The starting design was an 89-residue minibinder directed against a cellulose synthase sequence from Alphaproteobacteria.

Target: MEGLAAALSQVAGDEQALRILAGAGSAIAREHAIPASNSLAELKAAMNEGLQSLDWGQVDIYEAEKALEFVVVGYPYFDGVEAQTAFAAILEALLEGWLTQQAARPGLAMRLAERGSGSYPPLVFRYERSGL

Starting design: MKEKIYLYNLEQFEYYFEILKERYIRVAKRRGESTDEVEEFFKAKFEAIVEFISQNYPDGLFSSKEFGYFFDLFNDPFFEDVPLSDFFA

Every structure and effect reported here came from prediction rather than measurement. The binder's first helix lay across target strands bearing D60, Y62, E69 and V71, with its N-terminal loop beside target Y77 and Y120. Its C-terminal segment followed target residues 37–43 and ended near R105. Mutations always refer to the binder, and each trial was compared with the best design so far, termed the parent.

## Trial 1: S64L+D81G

The predicted change in binding for S64L+D81G was a large decrease. Binder S64 had only grazed the target, whereas D81 had hydrogen-bonded to target S39 and the backbone of L40 and A41. Glycine cannot supply those side-chain bonds, a plausible cause, although the variant had no reliable pose to inspect.

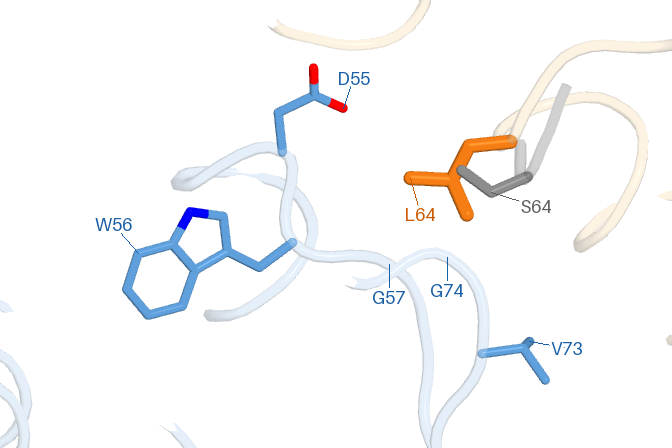
S64L overlaid on the parent's pose near target D55, V73 and G74, with the old side chain gray, the new one orange and target residues blue. Each close-up shows one of several predicted models, with close polar atoms joined by dashes; the discussion ignores those that don't recur across predictions.

## Trial 2: R26H+D81V+L84Q

Bearing R26H+D81V+L84Q, the binder was predicted to bind far less strongly. No dependable pose emerged. The mutations replaced a salt-bridge partner of target E69, the hydrogen-bonding aspartate, and a leucine packed against target residues 37–40 and L43. Any of these could have mattered.

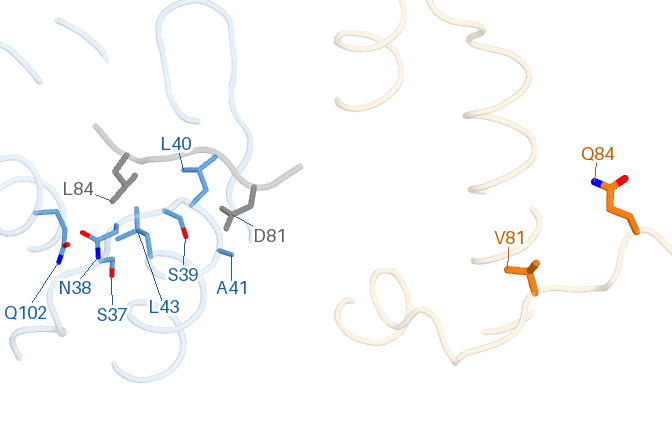
L84Q and D81V overlaid on the parent's pose beside target residues 37–41 and L43.

## Trial 3: M1L+E3A

When evaluated, M1L+E3A helped predicted binding. Binder E3 had sat near the like-charged target D55; alanine instead packed against target P76 and F78, while the new leucine reached target M1. Binder K4 also gained a backbone hydrogen bond with target Y77 and a salt bridge with D79. Relief of repulsion may have let the loop settle, and both mutations were carried forward.

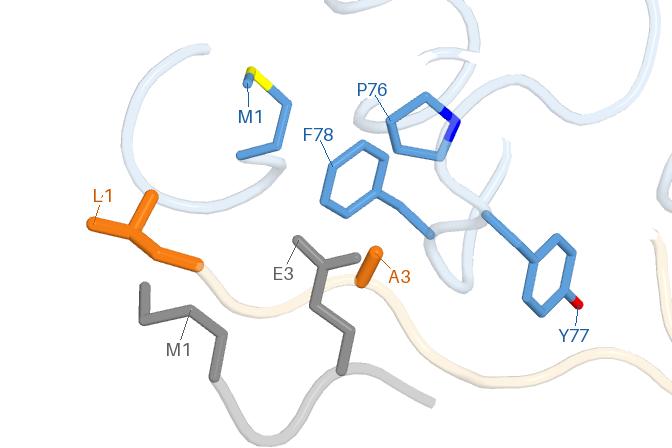
E3A and M1L near target M1, P76, Y77 and F78, with the parent overlaid on the new pose.

## Trial 4: I19L+F79L

For I19L+F79L, the prediction was much worse. Binder L19 added target V71 to the existing P122 contact, and L79 reached target L40 where phenylalanine had lacked a steady partner. However, binder D81 lost its hydrogen bonds to target residues 39–41, which may have outweighed the added packing.

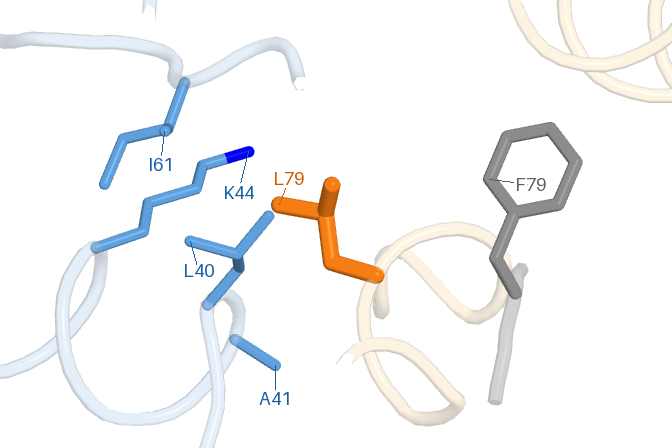
F79L near target L40, A41 and K44, with the parent overlaid on the new pose.

## Trial 5: F67L+D81N

F67L+D81N produced a large decrease in computed binding. Binder residue 67 still packed against target V73, but N81 held no steady contact, and binder R30 lost its salt bridge with target E63. Asparagine resembles aspartate in size, so the negative charge, well suited to backbone NH groups, was probably important.

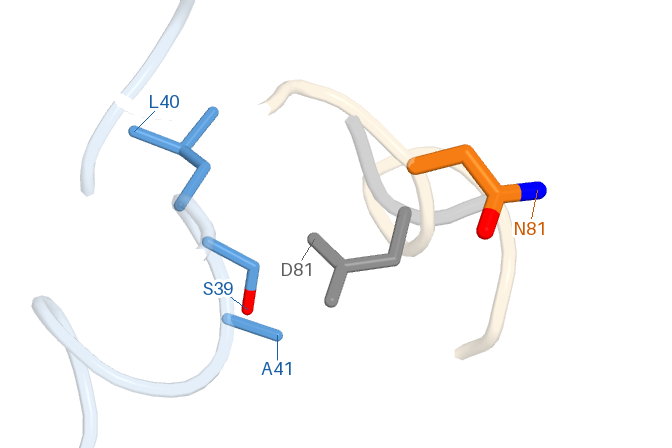
D81N beside target S39, L40 and A41.

## Trial 6: F79L+P83K

With F79L+P83K, the binder was expected to hold the target much less strongly. Binder residue 83 remained peripheral, and L79 packed against target A41 and K44. As in trial 4, binder D81 lost its bonds to the backbone of target L40 and A41, suggesting that the shared F79L disturbed this loop.

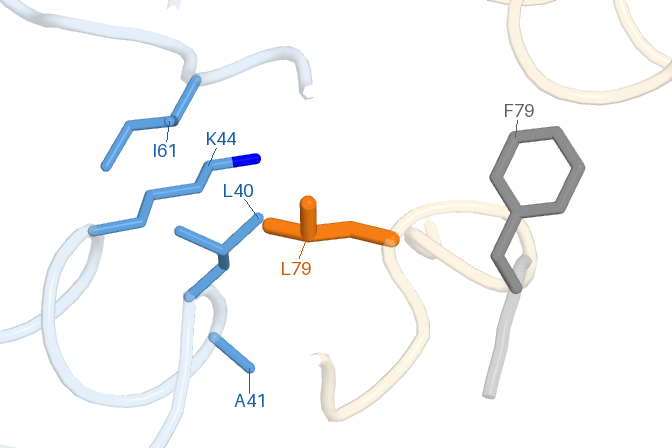
F79L beside target L40, A41 and K44, with the parent overlaid on the new pose.

## Trial 7: V82T+L84E

V82T+L84E hurt predicted binding severely. Threonine preserved the binder valine's backbone hydrogen bond and packing with target L40. Glutamate, by contrast, contacted only target S37, giving up the leucine's backbone bond with N38 and its packing against L40 and L43. A carboxylate was probably a poor match for this hydrophobic patch.

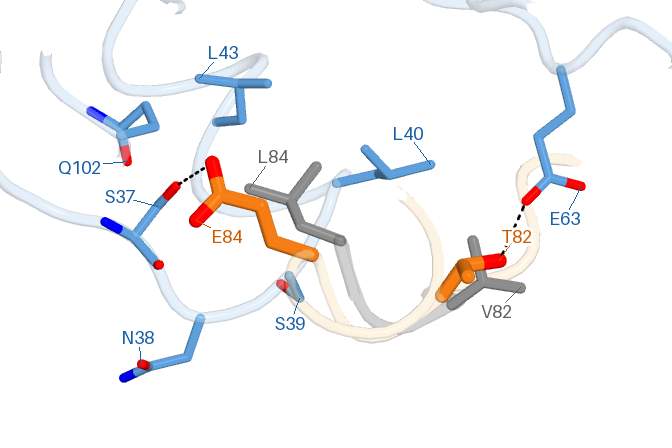
L84E and V82T near target residues 37–40, L43 and E63.

## Trial 8: K4L+F87L+A89T

The computed verdict on K4L+F87L+A89T was far worse. Binder L4 packed against target Y77 but lacked the lysine's backbone bond there and its salt bridge with D79. Binder L87 lost contact with target L40, while residue 89 stayed marginal. The lost polar anchoring was a plausible cause, though not an isolated one.

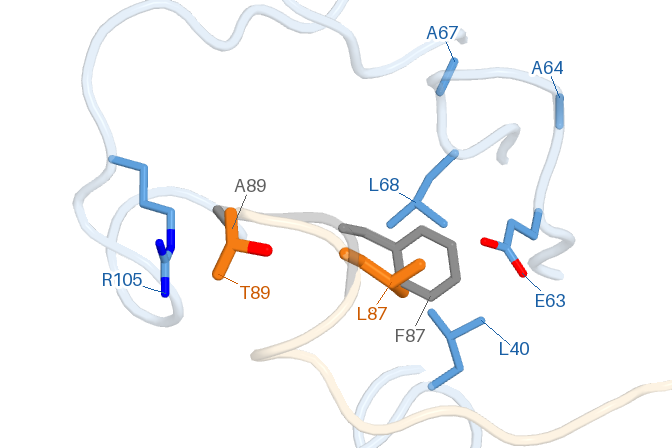
F87L and A89T near target L40, E63, L68 and R105.

## Trial 9: L20R+F88H

Modelled binding decreased with L20R+F88H. Binder R20 formed a salt bridge with target D60 but approached the like-charged K44. Binder F88 had packed among target L68, L99, A103 and Y127, whereas histidine contacted Q102 and A104. The new polar bonds apparently did not repay the lost hydrophobic packing and possible repulsion.

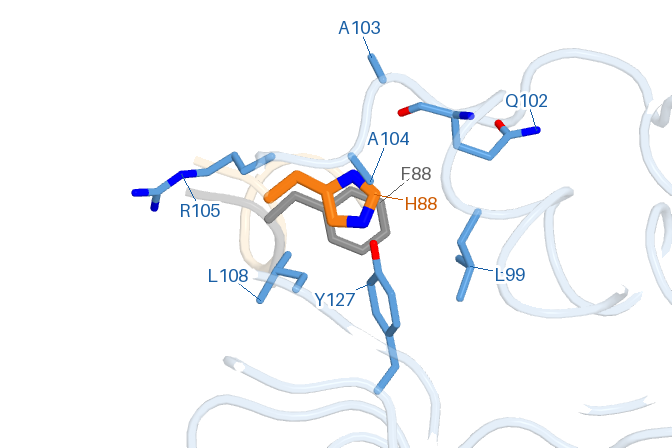
F88H near target L99, Q102, A103, A104 and Y127.

## Trial 10: R23D+S64T+L84Y

Carrying R23D+S64T+L84Y, the binder was predicted to bind much more weakly. The model could not place it confidently. Binder R23 had formed salt bridges with target E69 and E114, which aspartate would be expected to repel. Tyrosine may also have been too bulky for the site of binder L84.

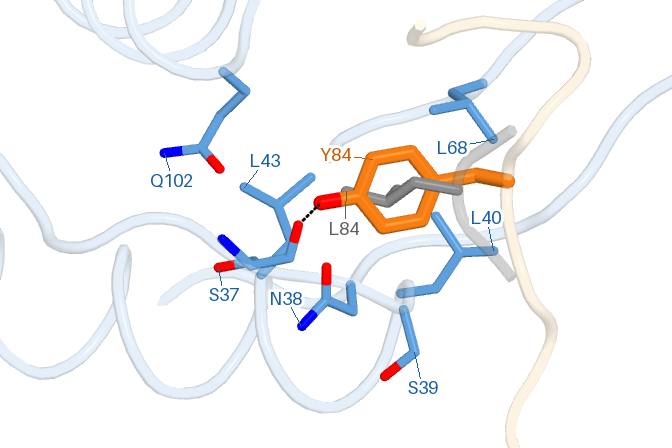
L84Y near target residues 37–40, L43 and L68.

## Trial 11: K2S+Y16I

On evaluation, K2S+Y16I improved predicted binding. Binder residue 2 only brushed target F78 before and after. Isoleucine kept the tyrosine's contact with target P122 but not V73, and binder V27 gained packing against target Y62. The smaller side chain may have let the helix seat better, although the contacts offered no clear explanation. This variant became the parent.

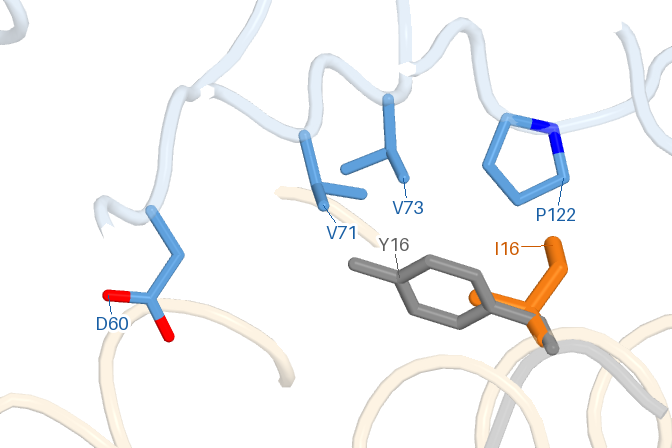
Y16I near target D60, V71, V73 and P122.

## Trial 12: Y8F+I19L

For Y8F+I19L, the prediction was about the same as for the parent. Binder residue 8 loosened its contact with target Y120, while L19 again added target V71 to P122. These modest changes may have offset each other, and neither was kept. The result further implicated F79L in trial 4.

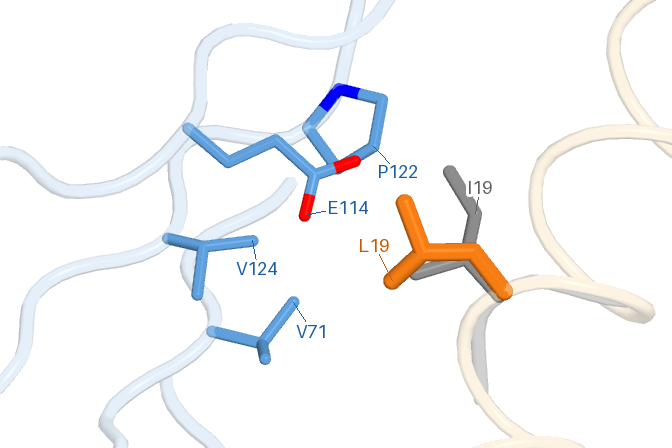
I19L near target V71, P122 and V124.

## Trial 13: Y8T+L84A

The predicted effect of Y8T+L84A was a large decrease in binding. Binder A84 kept the backbone bond with target N38 but no longer reached L40 or L43. Binder T8 scarcely met target Y120, and K4 lost its salt bridge with target D79. Backbone bonding alone seemed insufficient at position 84, although Y8T may have contributed.

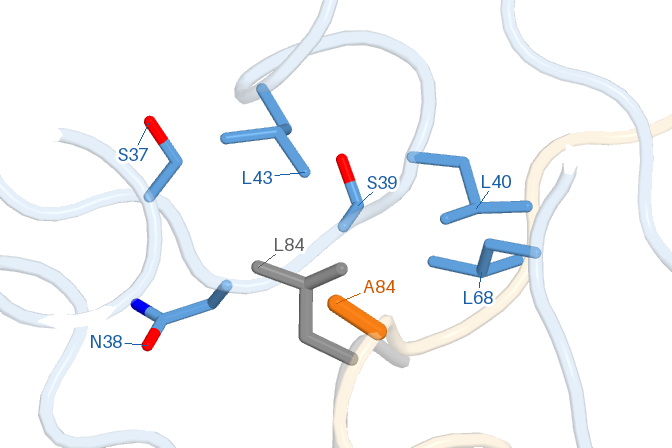
L84A near target N38, S39, L40 and L43.

## Trial 14: I19L+F87I

Bearing I19L+F87I, the binder was expected to bind with essentially unchanged strength. Binder L19 touched target V71, P122 and V124, while I87 retained target L40 and L68 but lost E63. An aromatic ring therefore appeared dispensable at position 87. The parent was retained.

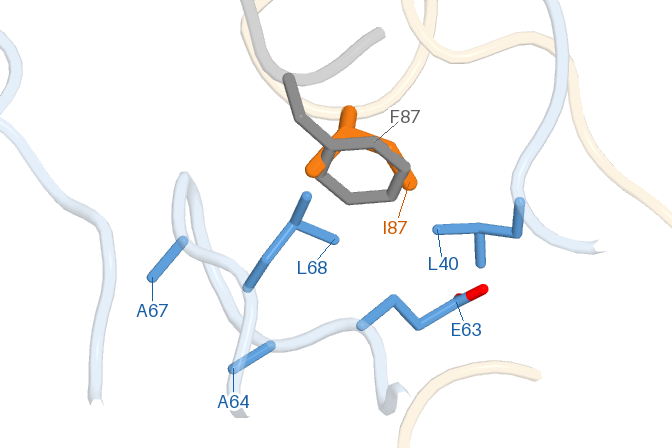
F87I near target L40, E63, A67 and L68.

## Trial 15: S64K+V82I+F87I

S64K+V82I+F87I helped modelled binding. Where binder S64 had made only glancing contact, lysine formed a salt bridge with target D55 and hydrogen bonds to the backbone of D55 and G74. Binder I82 kept its hold on target L40 and added E63, while I87 exchanged target L40 for A67. The lysine's reach and charge offered a likely explanation, but its effect was not isolated. All three mutations were carried forward.

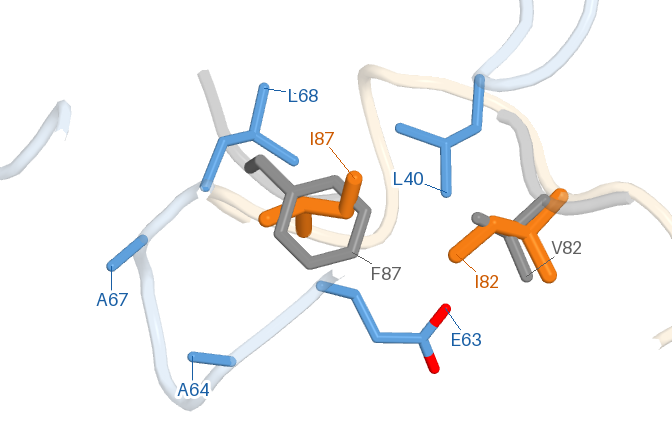
F87I and V82I near target L40, E63, A67 and L68.

## Trial 16: R23H+K64R

R23H+K64R was computed to be far worse. Histidine still packed against target Y62 but lost the salt bridges with E69 and E114. Binder R64 preserved the pairing with target D55, though not the hydrogen bond to G74. The larger loss probably lay at position 23, where histidine is shorter and mostly uncharged.

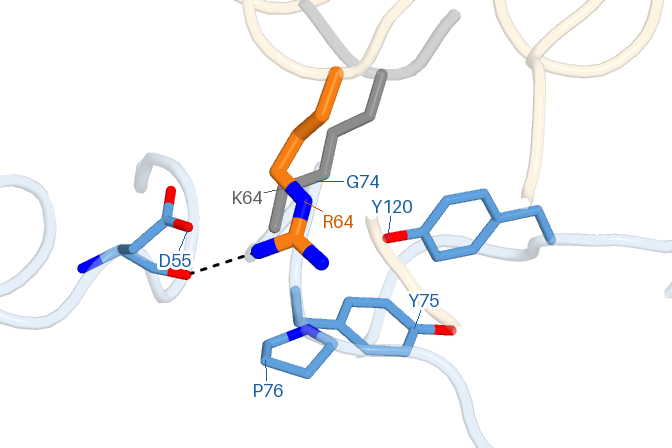
K64R near target D55, G74 and Y120.

## Trial 17: Y8L+R30M

Predicted binding decreased for Y8L+R30M. Binder L8 still packed against target Y120, and M30 added target E63 to the arginine's A64 contact. Elsewhere, binder K4 lost packing against target Y77 and D79, and binder R26 approached the like-charged target R126. The contacts at the mutated positions did not explain the decline.

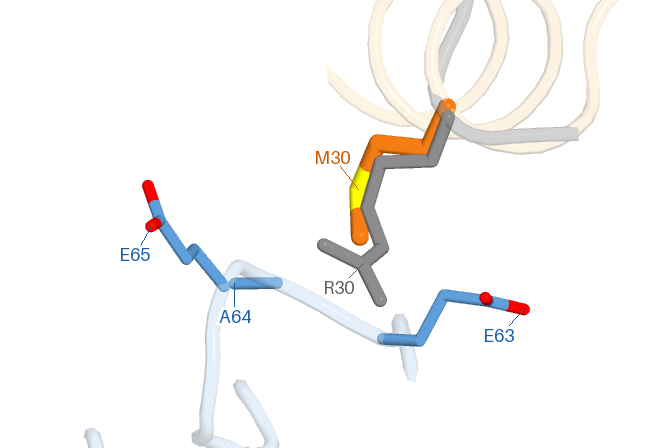
R30M near target E63, A64 and E65.

## Trial 18: F71Q+D72E

With F71Q+D72E, the binder was predicted to bind far less strongly. Binder F71 had covered target Q58, D60 and V73, whereas glutamine only hydrogen-bonded to Q58. Binder E72 lost the aspartate's bond to that residue. The pose shifted and N-terminal packing against target P76 and Y77 was lost, suggesting that the original pair helped orient the binder.

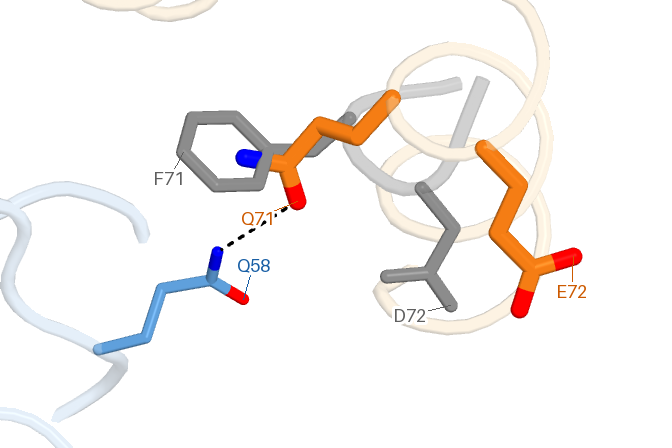
F71Q and D72E beside target Q58, with the parent overlaid on the new pose.

## The final design

The best design overall came from trial 15 and carried M1L+K2S+E3A+Y16I+S64K+V82I+F87I. It had a confidently modelled interface and was predicted to bind far better than the starting design.

Final design: LSAKIYLYNLEQFEYIFEILKERYIRVAKRRGESTDEVEEFFKAKFEAIVEFISQNYPDGLFSKKEFGYFFDLFNDPFFEDIPLSDIFA

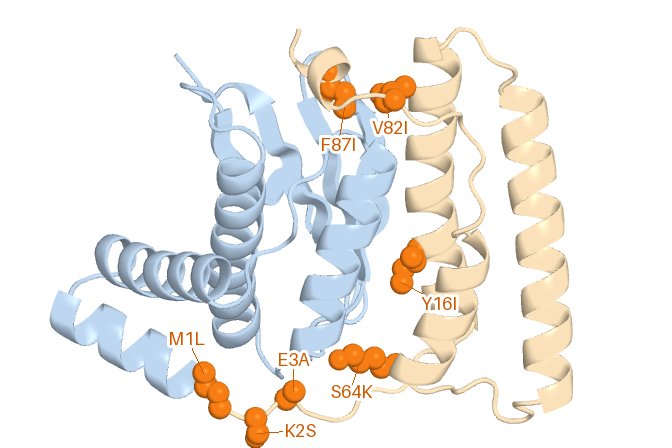
The final complex, with the target pale blue, the binder pale orange and side chains differing from the start shown as orange spheres.

## What the target wants from a binder

Because mutations were always tested in combination, preferences at single positions remained inferences. Along target residues 37–43, the predictions favored aspartate at binder position 81 for hydrogen bonding, a branched hydrophobe at 82 and leucine at 84, with phenylalanine retained at 79. Near target L68 and Y127, they favored phenylalanine at binder position 88 and accepted isoleucine at 87.

Across the target's strands, the predictions favored binder R23 against target E69 and E114, hydrophobic side chains at binder positions 16, 19 and 20, and binder F71 and D72 beside target Q58. Around target D55 and D79, they favored lysines at binder positions 64 and 4, respectively, with a small neutral residue at 3.

The changes to avoid, on this computed evidence, were removing the charge at binder position 4, 23 or 81, placing an acid near target D55, replacing L84 with a polar, smaller or bulkier residue, and exchanging F71 or F88 for polar side chains. New contacts did not reliably improve predicted binding when these anchors were disturbed.